An antibody Fv against an RNA-binding S4 domain-containing protein from Actinomycetes

The starting design is an antibody Fv that sits against a helix and the preceding loop of its target, an RNA-binding S4 domain-containing protein from Actinomycetes. All structures here are models, and whether a replacement helps, harms or leaves binding alone is computed rather than measured.

Target sequence: MSESVRVDAWLWAVRVYKTRSAATTACRAGHVRIGGDKAKAAQPVRIGDEVRIRIAGFDRILIVRQLLVKRVGAPLAALAAE

Starting design: VH: QVQLVQSGAEVKKPGSSVKVSCKASGGSISKSFISWVRQAPGQGLEWMGWIVADLDFINYAQKFQGRVIITADESSNTAYMELNSLKSEDTAVYYCAKDLNQDFDYSSDDENLVLGIWGQGTMVTVSS VL: DIVLTQTPLSLPVSLGDQASISCRSSQSLLYSNGNTYLHWYLQKPGQSPKLLIYKVSNRASGVPDRFSGSGSGTDFTLKISRVEAEDLGVYFCSQGPIVYPLTFGAGTKLELK

Predicted starting complex, target first:
Amino acid sequence: MSESVRVDAWLWAVRVYKTRSAATTACRAGHVRIGGDKAKAAQPVRIGDEVRIRIAGFDRILIVRQLLVKRVGAPLAALAAE
Amino acid sequence: QVQLVQSGAEVKKPGSSVKVSCKASGGSISKSFISWVRQAPGQGLEWMGWIVADLDFINYAQKFQGRVIITADESSNTAYMELNSLKSEDTAVYYCAKDLNQDFDYSSDDENLVLGIWGQGTMVTVSS
Amino acid sequence: DIVLTQTPLSLPVSLGDQASISCRSSQSLLYSNGNTYLHWYLQKPGQSPKLLIYKVSNRASGVPDRFSGSGSGTDFTLKISRVEAEDLGVYFCSQGPIVYPLTFGAGTKLELK
């Protein structure tokens, strides 16, 4: 059982970004924060982590509820990211 | 065509645990929702949770959170439900059930989680 | 939790009768993806539940066309056009997924007069 996944993969898996590349770019651009710090694209997230995302001038805060490395539809994404 | 065969009936004492198995044949459980539902004698149906083995994604009903453990073993094509700290009110028939799809498309926005195929049920009796 | 209220709880019939069972949901089951997740099951005595109808009106494989489902929003109906002996048992409506937990109605017992 994996204990963590890359934040860029996870954001893509839960549908915050449409592509892996978009998620990676957002991390590098400083739009993704974990624990108040800029997240590197490869930075691991674990269940219970808070991920803050700046999109279109708004902050979105997600709690990691499931670790995913495969992209899921909106209903499963809503269960995996609160 | 998929069939689900469950382990046999069990008689348990209060405070103990039970682990019920649900073995699938005729199709893989890996990309399926395998749900657990129980029915106390003369009562209605109560959903306990599901697992999608391929994703290692488990969703528990809040009522059972902390007492139920749902797992799957893809190599044996078997799902398991373990219920801990048994009480007399846990006496019920426990069913596993699978969604209708042969391989569920978990990238779909239509989460068609309907309990299309049911195991035969496992009676668990909790008594002193 | 979404509460499903079935009426009647007991439905005595003669063979050949038309039967109608109601299920009312405590909130709309129509979701933003355009789907309505209301299902019907039959449980015959001593058997597992068996899926009859999914997403309001879709008959499961092998279910005779004398069974039909209808409704929208919060109000749903299962109809049996001509009751046969193998139709006797307890009918449950159910909702899910999207809103969790998945829930069931209390059941309607279809039985001979």

Numbering is sequential along each chain. In CDR-H2, heavy-chain F57 lies between loop and helix, against target Q66, L68, L76, L79 and A80. Heavy-chain D54 forms a salt bridge with target K70, heavy-chain L55 rests on target L68 and K70, and the backbone of heavy-chain I58 hydrogen-bonds to target Q66. In CDR-H3, heavy-chain Y106 and D109 hydrogen-bond to the target backbone at G73 and A74, respectively. Heavy-chain F33, W50 and E111 and light-chain I98 and Y100 cover the nonpolar face of the target helix, formed by P75, L76 and L79. Each mutant is made from, and compared with, the best design so far, called the template.

Light-chain Y100D scores above the starting design. The tyrosine in CDR-L3 leans on target L79, whereas the aspartate has no lasting contact, and neighboring light-chain V99 now meets target P75. Removing the bulky ring may let the loop settle better against the helix. This mutant becomes the template.

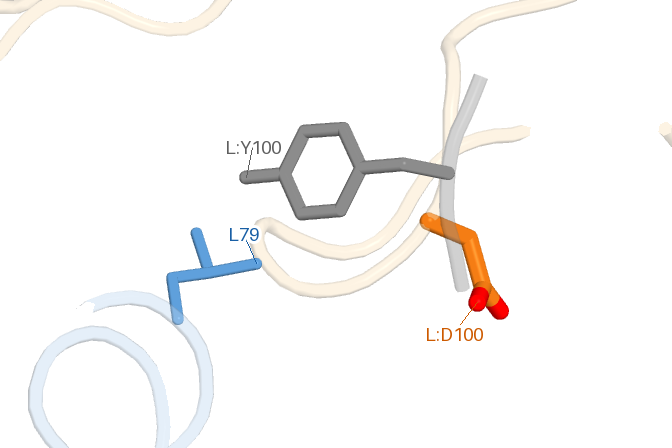
Light-chain Y100D near target L79, with the old side chain in gray, the new one in orange and target residues in blue. These views use one predicted model apiece and draw its polar contacts as dashes; the discussion ignores those that don't recur across predictions.

Heavy-chain F57R ranks far worse than the template. The phenylalanine covers a leucine-rich patch of the target, and with arginine there the complex cannot be modelled reliably. A flexible, charged side chain is probably a poor substitute for a flat ring on so greasy a surface.

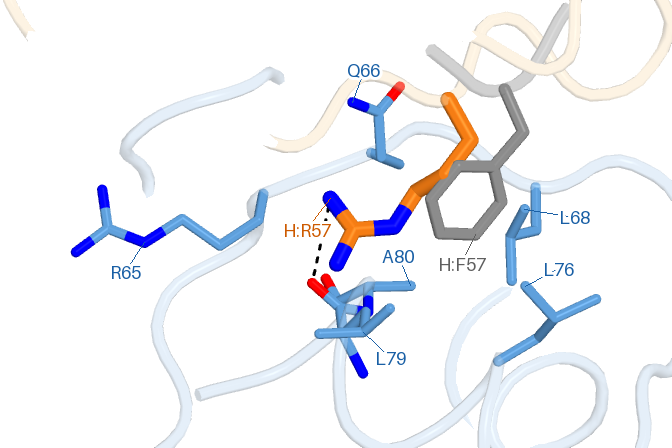
Heavy-chain F57R among target Q66, L68, L76, L79 and A80.

With heavy-chain S107D, predicted binding is reduced. The serine in CDR-H3 only grazes target R15, R71, V72 and G73. The aspartate forms a salt bridge with target R15, but heavy-chain L55 comes away from target L68. The new charge pair may not repay the lost packing and the cost of taking a carboxylate out of water, and the serine stays.

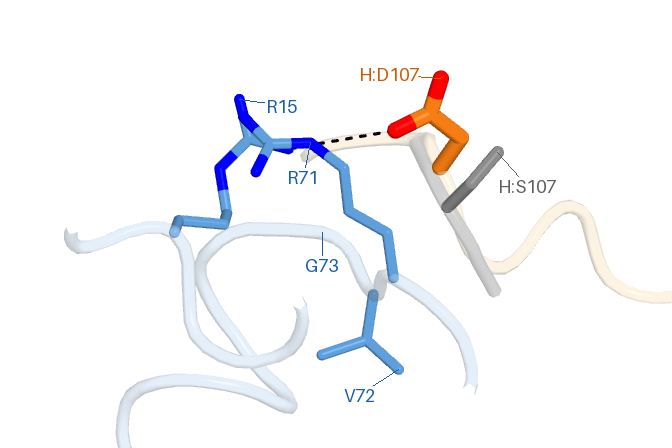
Heavy-chain S107D with target R15, R71, V72 and G73.

The mutant with heavy-chain V52I + F104Y + E111R scores below the template. In the heavy chain, I52 reaches target L76, which valine does not, Y104 brushes the same leucine, and R111 lies on target P75 as the glutamate does. Meanwhile heavy-chain F33 and W50 lose target L76, and heavy-chain L55 loses a contact that the template makes with target V72. Either the rearranged packing or the charge reversal could be responsible, and the set is dropped.

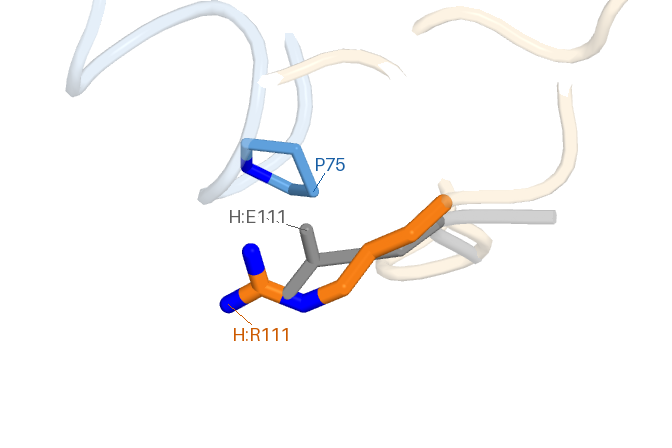
Heavy-chain E111R beside target P75.

Heavy-chain D54N + F57Y + S107K is expected to reduce affinity sharply. Heavy-chain N54 offers target K70 a neutral hydrogen bond in place of the salt bridge. Heavy-chain Y57 hydrogen-bonds to the backbone of target L76 and A80 but leaves L79, and heavy-chain K107 only skims the target loop around R71. Removing a negative charge and adding a positive one plausibly suits this basic loop poorly, though the tyrosine may share the blame.

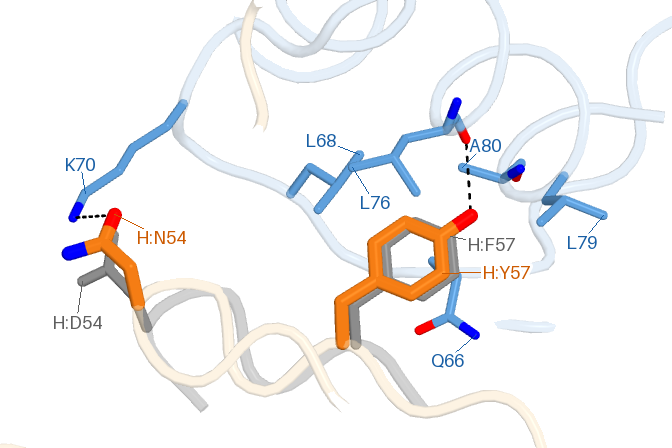
Heavy-chain F57Y and D54N with target Q66, L68, K70, L76, L79 and A80.

Heavy-chain S107W + S108L + D110R scores far below the template. The original small, polar CDR-H3 residues lie lightly along the target between R71 and P75, and the mutant has no dependable placement. Larger side chains may crowd the backbone hydrogen bonds on either side of the serines, and the arginine again makes the loop more positive.

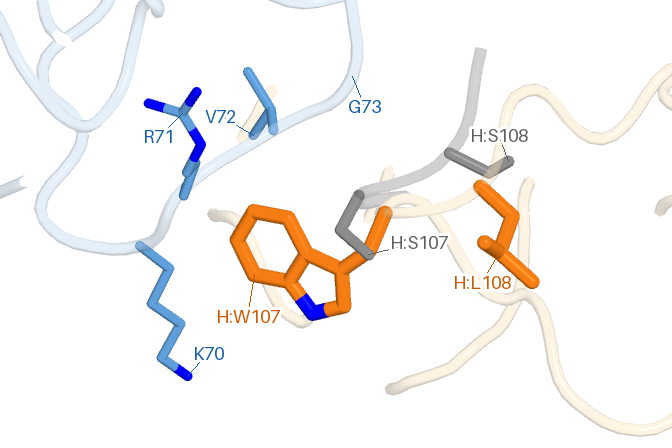
Heavy-chain S107W and S108L, laid onto the template's pose, with target K70, R71, V72 and G73.

The combination of heavy-chain F57Y + I58T + N59M is computed to be unfavorable. Heavy-chain Y57 keeps target Q66, L76 and L79 but gives up L68 and A80. The backbone hydrogen bond from heavy-chain position 58 to target Q66 disappears, as does the faint touch of position 59 on target L79. Gains elsewhere, including a salt bridge between heavy-chain D109 and target R15, apparently do not make up for a loosened CDR-H2.

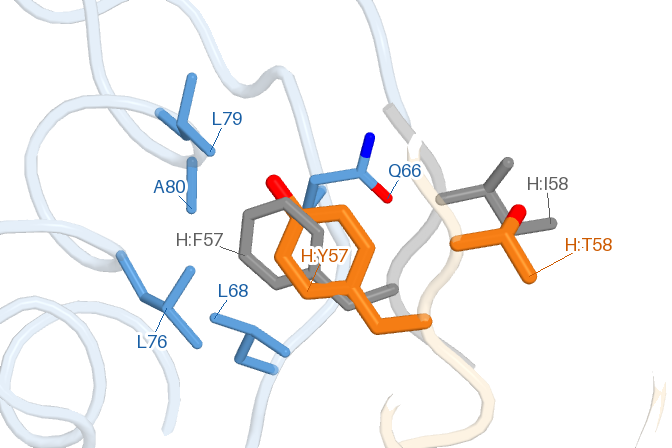
Heavy-chain F57Y and I58T facing target Q66, L68, L76, L79 and A80.

Heavy-chain E111I leaves predicted binding essentially unchanged. The isoleucine keeps the glutamate's contact with target P75 and adds L76. Heavy-chain F104 and light-chain I98 also gain contacts on the helix, while heavy-chain W50 loses target L76. The position seems not to need its charge, yet the extra nonpolar contact brings no clear benefit, so the template keeps glutamate.

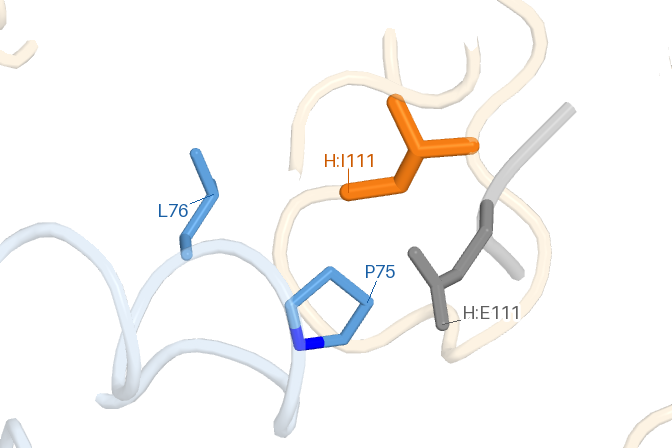
Heavy-chain E111I with target P75 and L76.

For heavy-chain F57K + S107K + D110Q, predicted binding is greatly reduced. No trustworthy pose emerges, so the new contacts are unknown. The likely liabilities are a lysine replacing the ring that covers the target's leucines, and a more positive CDR-H3 near the target's arginines, but this mutant does not separate them.

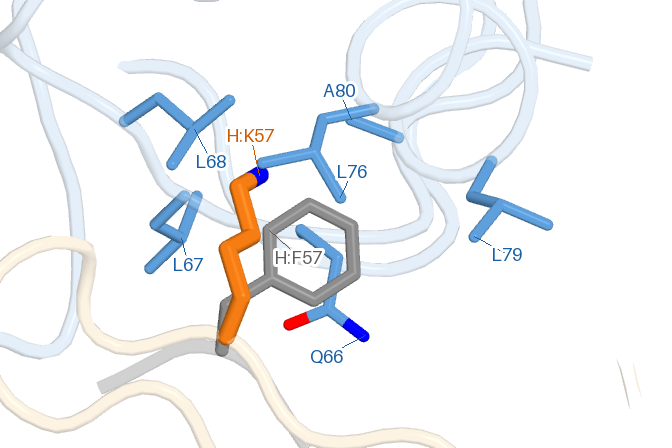
Heavy-chain F57K, superimposed on the template's pose, with target Q66, L68, L76, L79 and A80.

Heavy-chain F57Y on its own ranks worse. The tyrosine retains all of the phenylalanine's packing partners and adds hydrogen bonds to the backbone of target L76 and A80, so the contacts alone do not explain the decline. One possibility is that burying the hydroxyl costs more than those bonds return. Phenylalanine remains in the template.

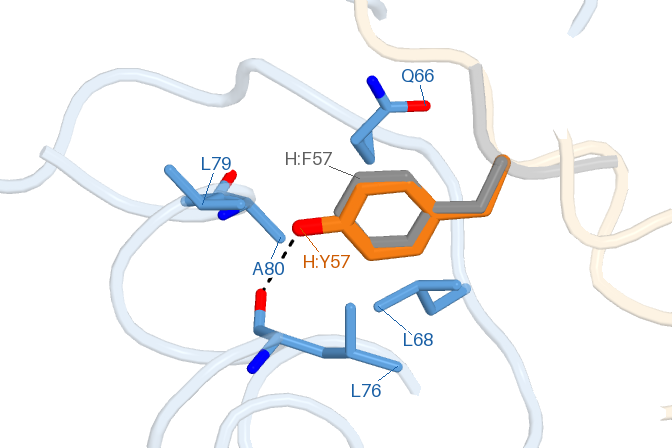
Heavy-chain F57Y against target Q66, L68, L76, L79 and A80.

Heavy-chain F33P + S107D + D109G is computed to be strongly unfavorable. It removes the CDR-H1 ring that touches target L76 and the carboxylate that bonds to the backbone of target A74, and its own placement is uncertain. Proline restricts a backbone and glycine loosens one, so both loops may change shape. Heavy-chain S107D is also unfavorable by itself.

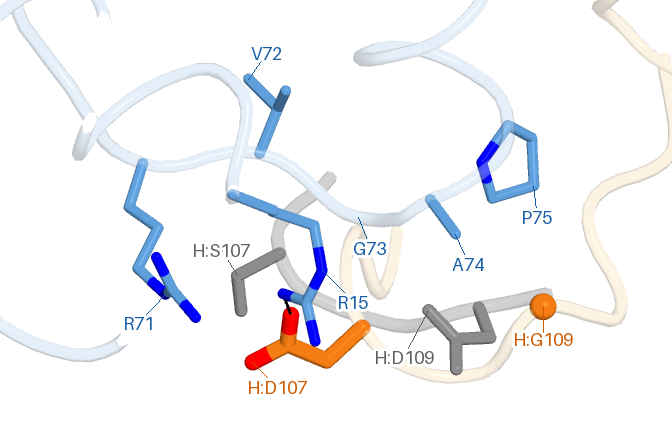
Heavy-chain S107D and D109G with target R15 and the stretch from R71 to P75.

The mutant carrying heavy-chain L55F + D56R + Y106L ranks far worse. In the template, heavy-chain L55 fits against target L68, K70 and V72, heavy-chain D56 just reaches target Q66, and heavy-chain Y106 lies along target K70 while pairing backbones with G73. The mutant cannot be positioned with confidence. Reshaping both side chains beside target K70 while adding positive charge nearby may spoil the fit around that lysine.

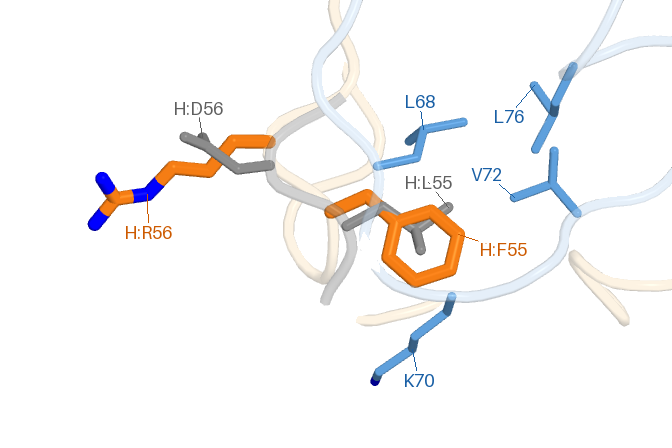
Heavy-chain L55F and D56R near target L68, K70, V72 and L76.

Heavy-chain D54E + I58T + D103N is expected to enhance affinity. Heavy-chain E54 preserves the salt bridge to target K70, heavy-chain T58 preserves the backbone hydrogen bond to target Q66, and heavy-chain position 103 has no stable contact before or after. Heavy-chain L55 even loses target L68 and V72, so the contacts offer no clear reason for the gain. The longer glutamate might reach the lysine more comfortably, but no single replacement can be credited. All three enter the template.

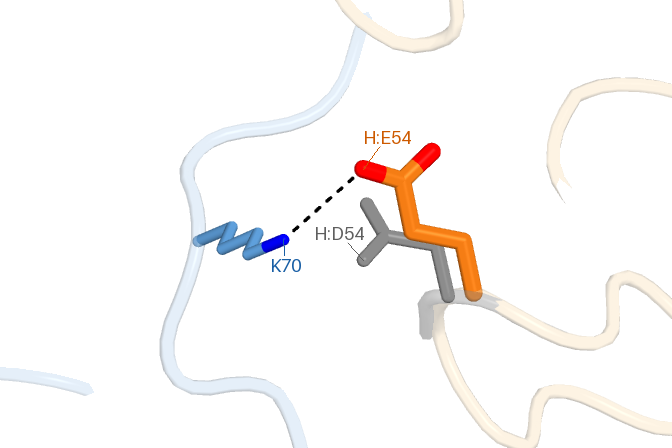
Heavy-chain D54E with target K70.

Light-chain V99L scores below this template. Like valine, the leucine contacts target P75, and it extends to L79 as well. Heavy-chain E54, L55 and Y106 also gain packing along the target loop. The added contacts leave the result unexplained, although the shorter, beta-branched valine may hold CDR-L3 in a better shape. Valine is retained.

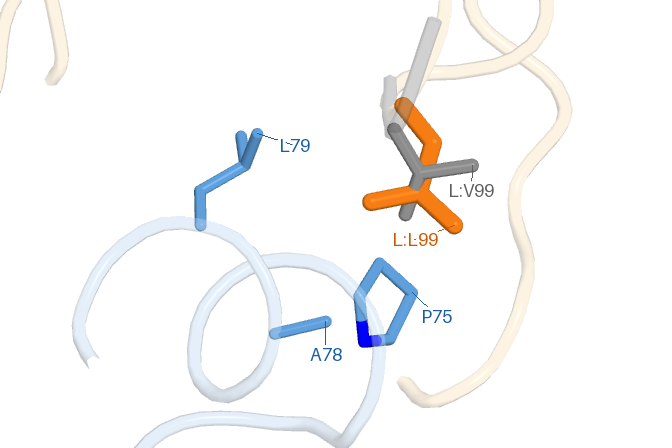
Light-chain V99L beside target P75, A78 and L79.

With heavy-chain V52I + D56N + F104Y, predicted binding is improved. The extra carbon of heavy-chain I52 brings it onto target L76, which heavy-chain F33 releases. Heavy-chain Y104 grazes that leucine, N56 stays at the fringe of target Q66, and heavy-chain Y106 gains target V72. The same V52I + F104Y pair ranks worse alongside E111R on the earlier template, so its value may depend on its surroundings, or the third replacement may decide each case. This set is carried forward.

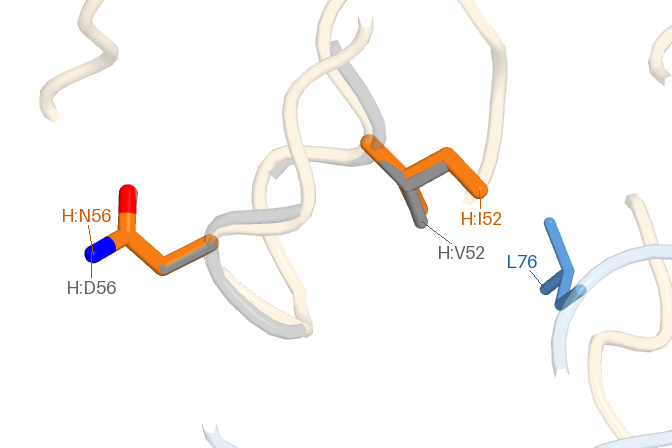
Heavy-chain D56N and V52I with target L76.

Heavy-chain Y106P + S108Q + D110N is expected to reduce affinity. The proline keeps target V72 but loses K70 and the backbone hydrogen bond with G73, possibly because it constrains the loop and has no amide hydrogen. Heavy-chain Q108 loses the serine's light contacts, while N110 still skims target P75. Heavy-chain D109 also lets go of target A74, and heavy-chain I52 of target L76. Heavy-chain Y104 now bonds to target G73 and joins heavy-chain W50 on target L76, apparently without compensating, and the template stands.

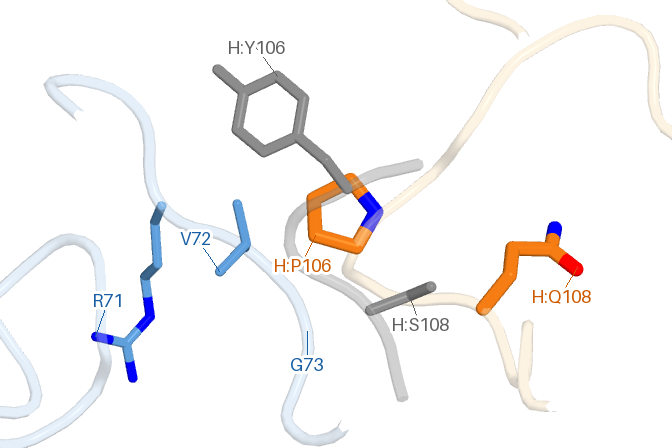
Heavy-chain Y106P and S108Q, with the old binder laid onto the new pose, near target R71, V72 and G73.

The best design overall carries light-chain Y100D with heavy-chain V52I + D54E + D56N + I58T + D103N + F104Y. It ranks far better than the starting design, and its interface is predicted with moderate confidence.

Final design: VH: QVQLVQSGAEVKKPGSSVKVSCKASGGSISKSFISWVRQAPGQGLEWMGWIIAELNFTNYAQKFQGRVIITADESSNTAYMELNSLKSEDTAVYYCAKDLNQNYDYSSDDENLVLGIWGQGTMVTVSS VL: DIVLTQTPLSLPVSLGDQASISCRSSQSLLYSNGNTYLHWYLQKPGQSPKLLIYKVSNRASGVPDRFSGSGSGTDFTLKISRVEAEDLGVYFCSQGPIVDPLTFGAGTKLELK

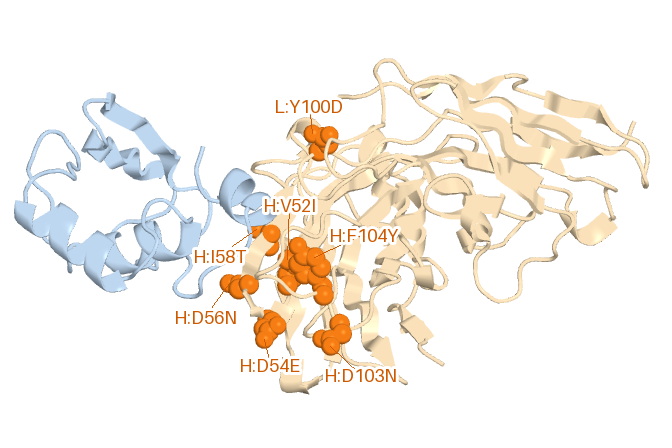
The whole final complex, with the target in pale blue, the binder in pale orange and the side chains that differ from the start as orange spheres.

Against this target, the predictions favor nonpolar cover for the helix and the adjoining leucine patch. The clearest preference is for phenylalanine at heavy-chain 57, where arginine is strongly disfavored and even tyrosine falls short. Around it, heavy-chain W50 and I52 cover target L79 and L76, and light-chain I98 and V99 cover target P75. The light chain does better with valine than leucine at 99 and with aspartate than tyrosine at 100, while heavy-chain 111 accepts either glutamate or isoleucine.

Along the target loop, the predictions favor keeping the hydrogen bonds from heavy-chain 58, Y106 and D109 to target Q66, G73 and A74, with heavy-chain L55 and Y106 against target K70. Every template has an acid at heavy-chain 54, although its salt bridge is not among the final model's steady contacts. Serine is the safest choice at heavy-chain 107 and 108. Added lysine or arginine in CDR-H2 or CDR-H3 is best avoided, since every such mutant ranks worse, though mostly in combination with other replacements. An extra hydrogen bond, salt bridge or packing contact is not by itself a sign of better predicted binding.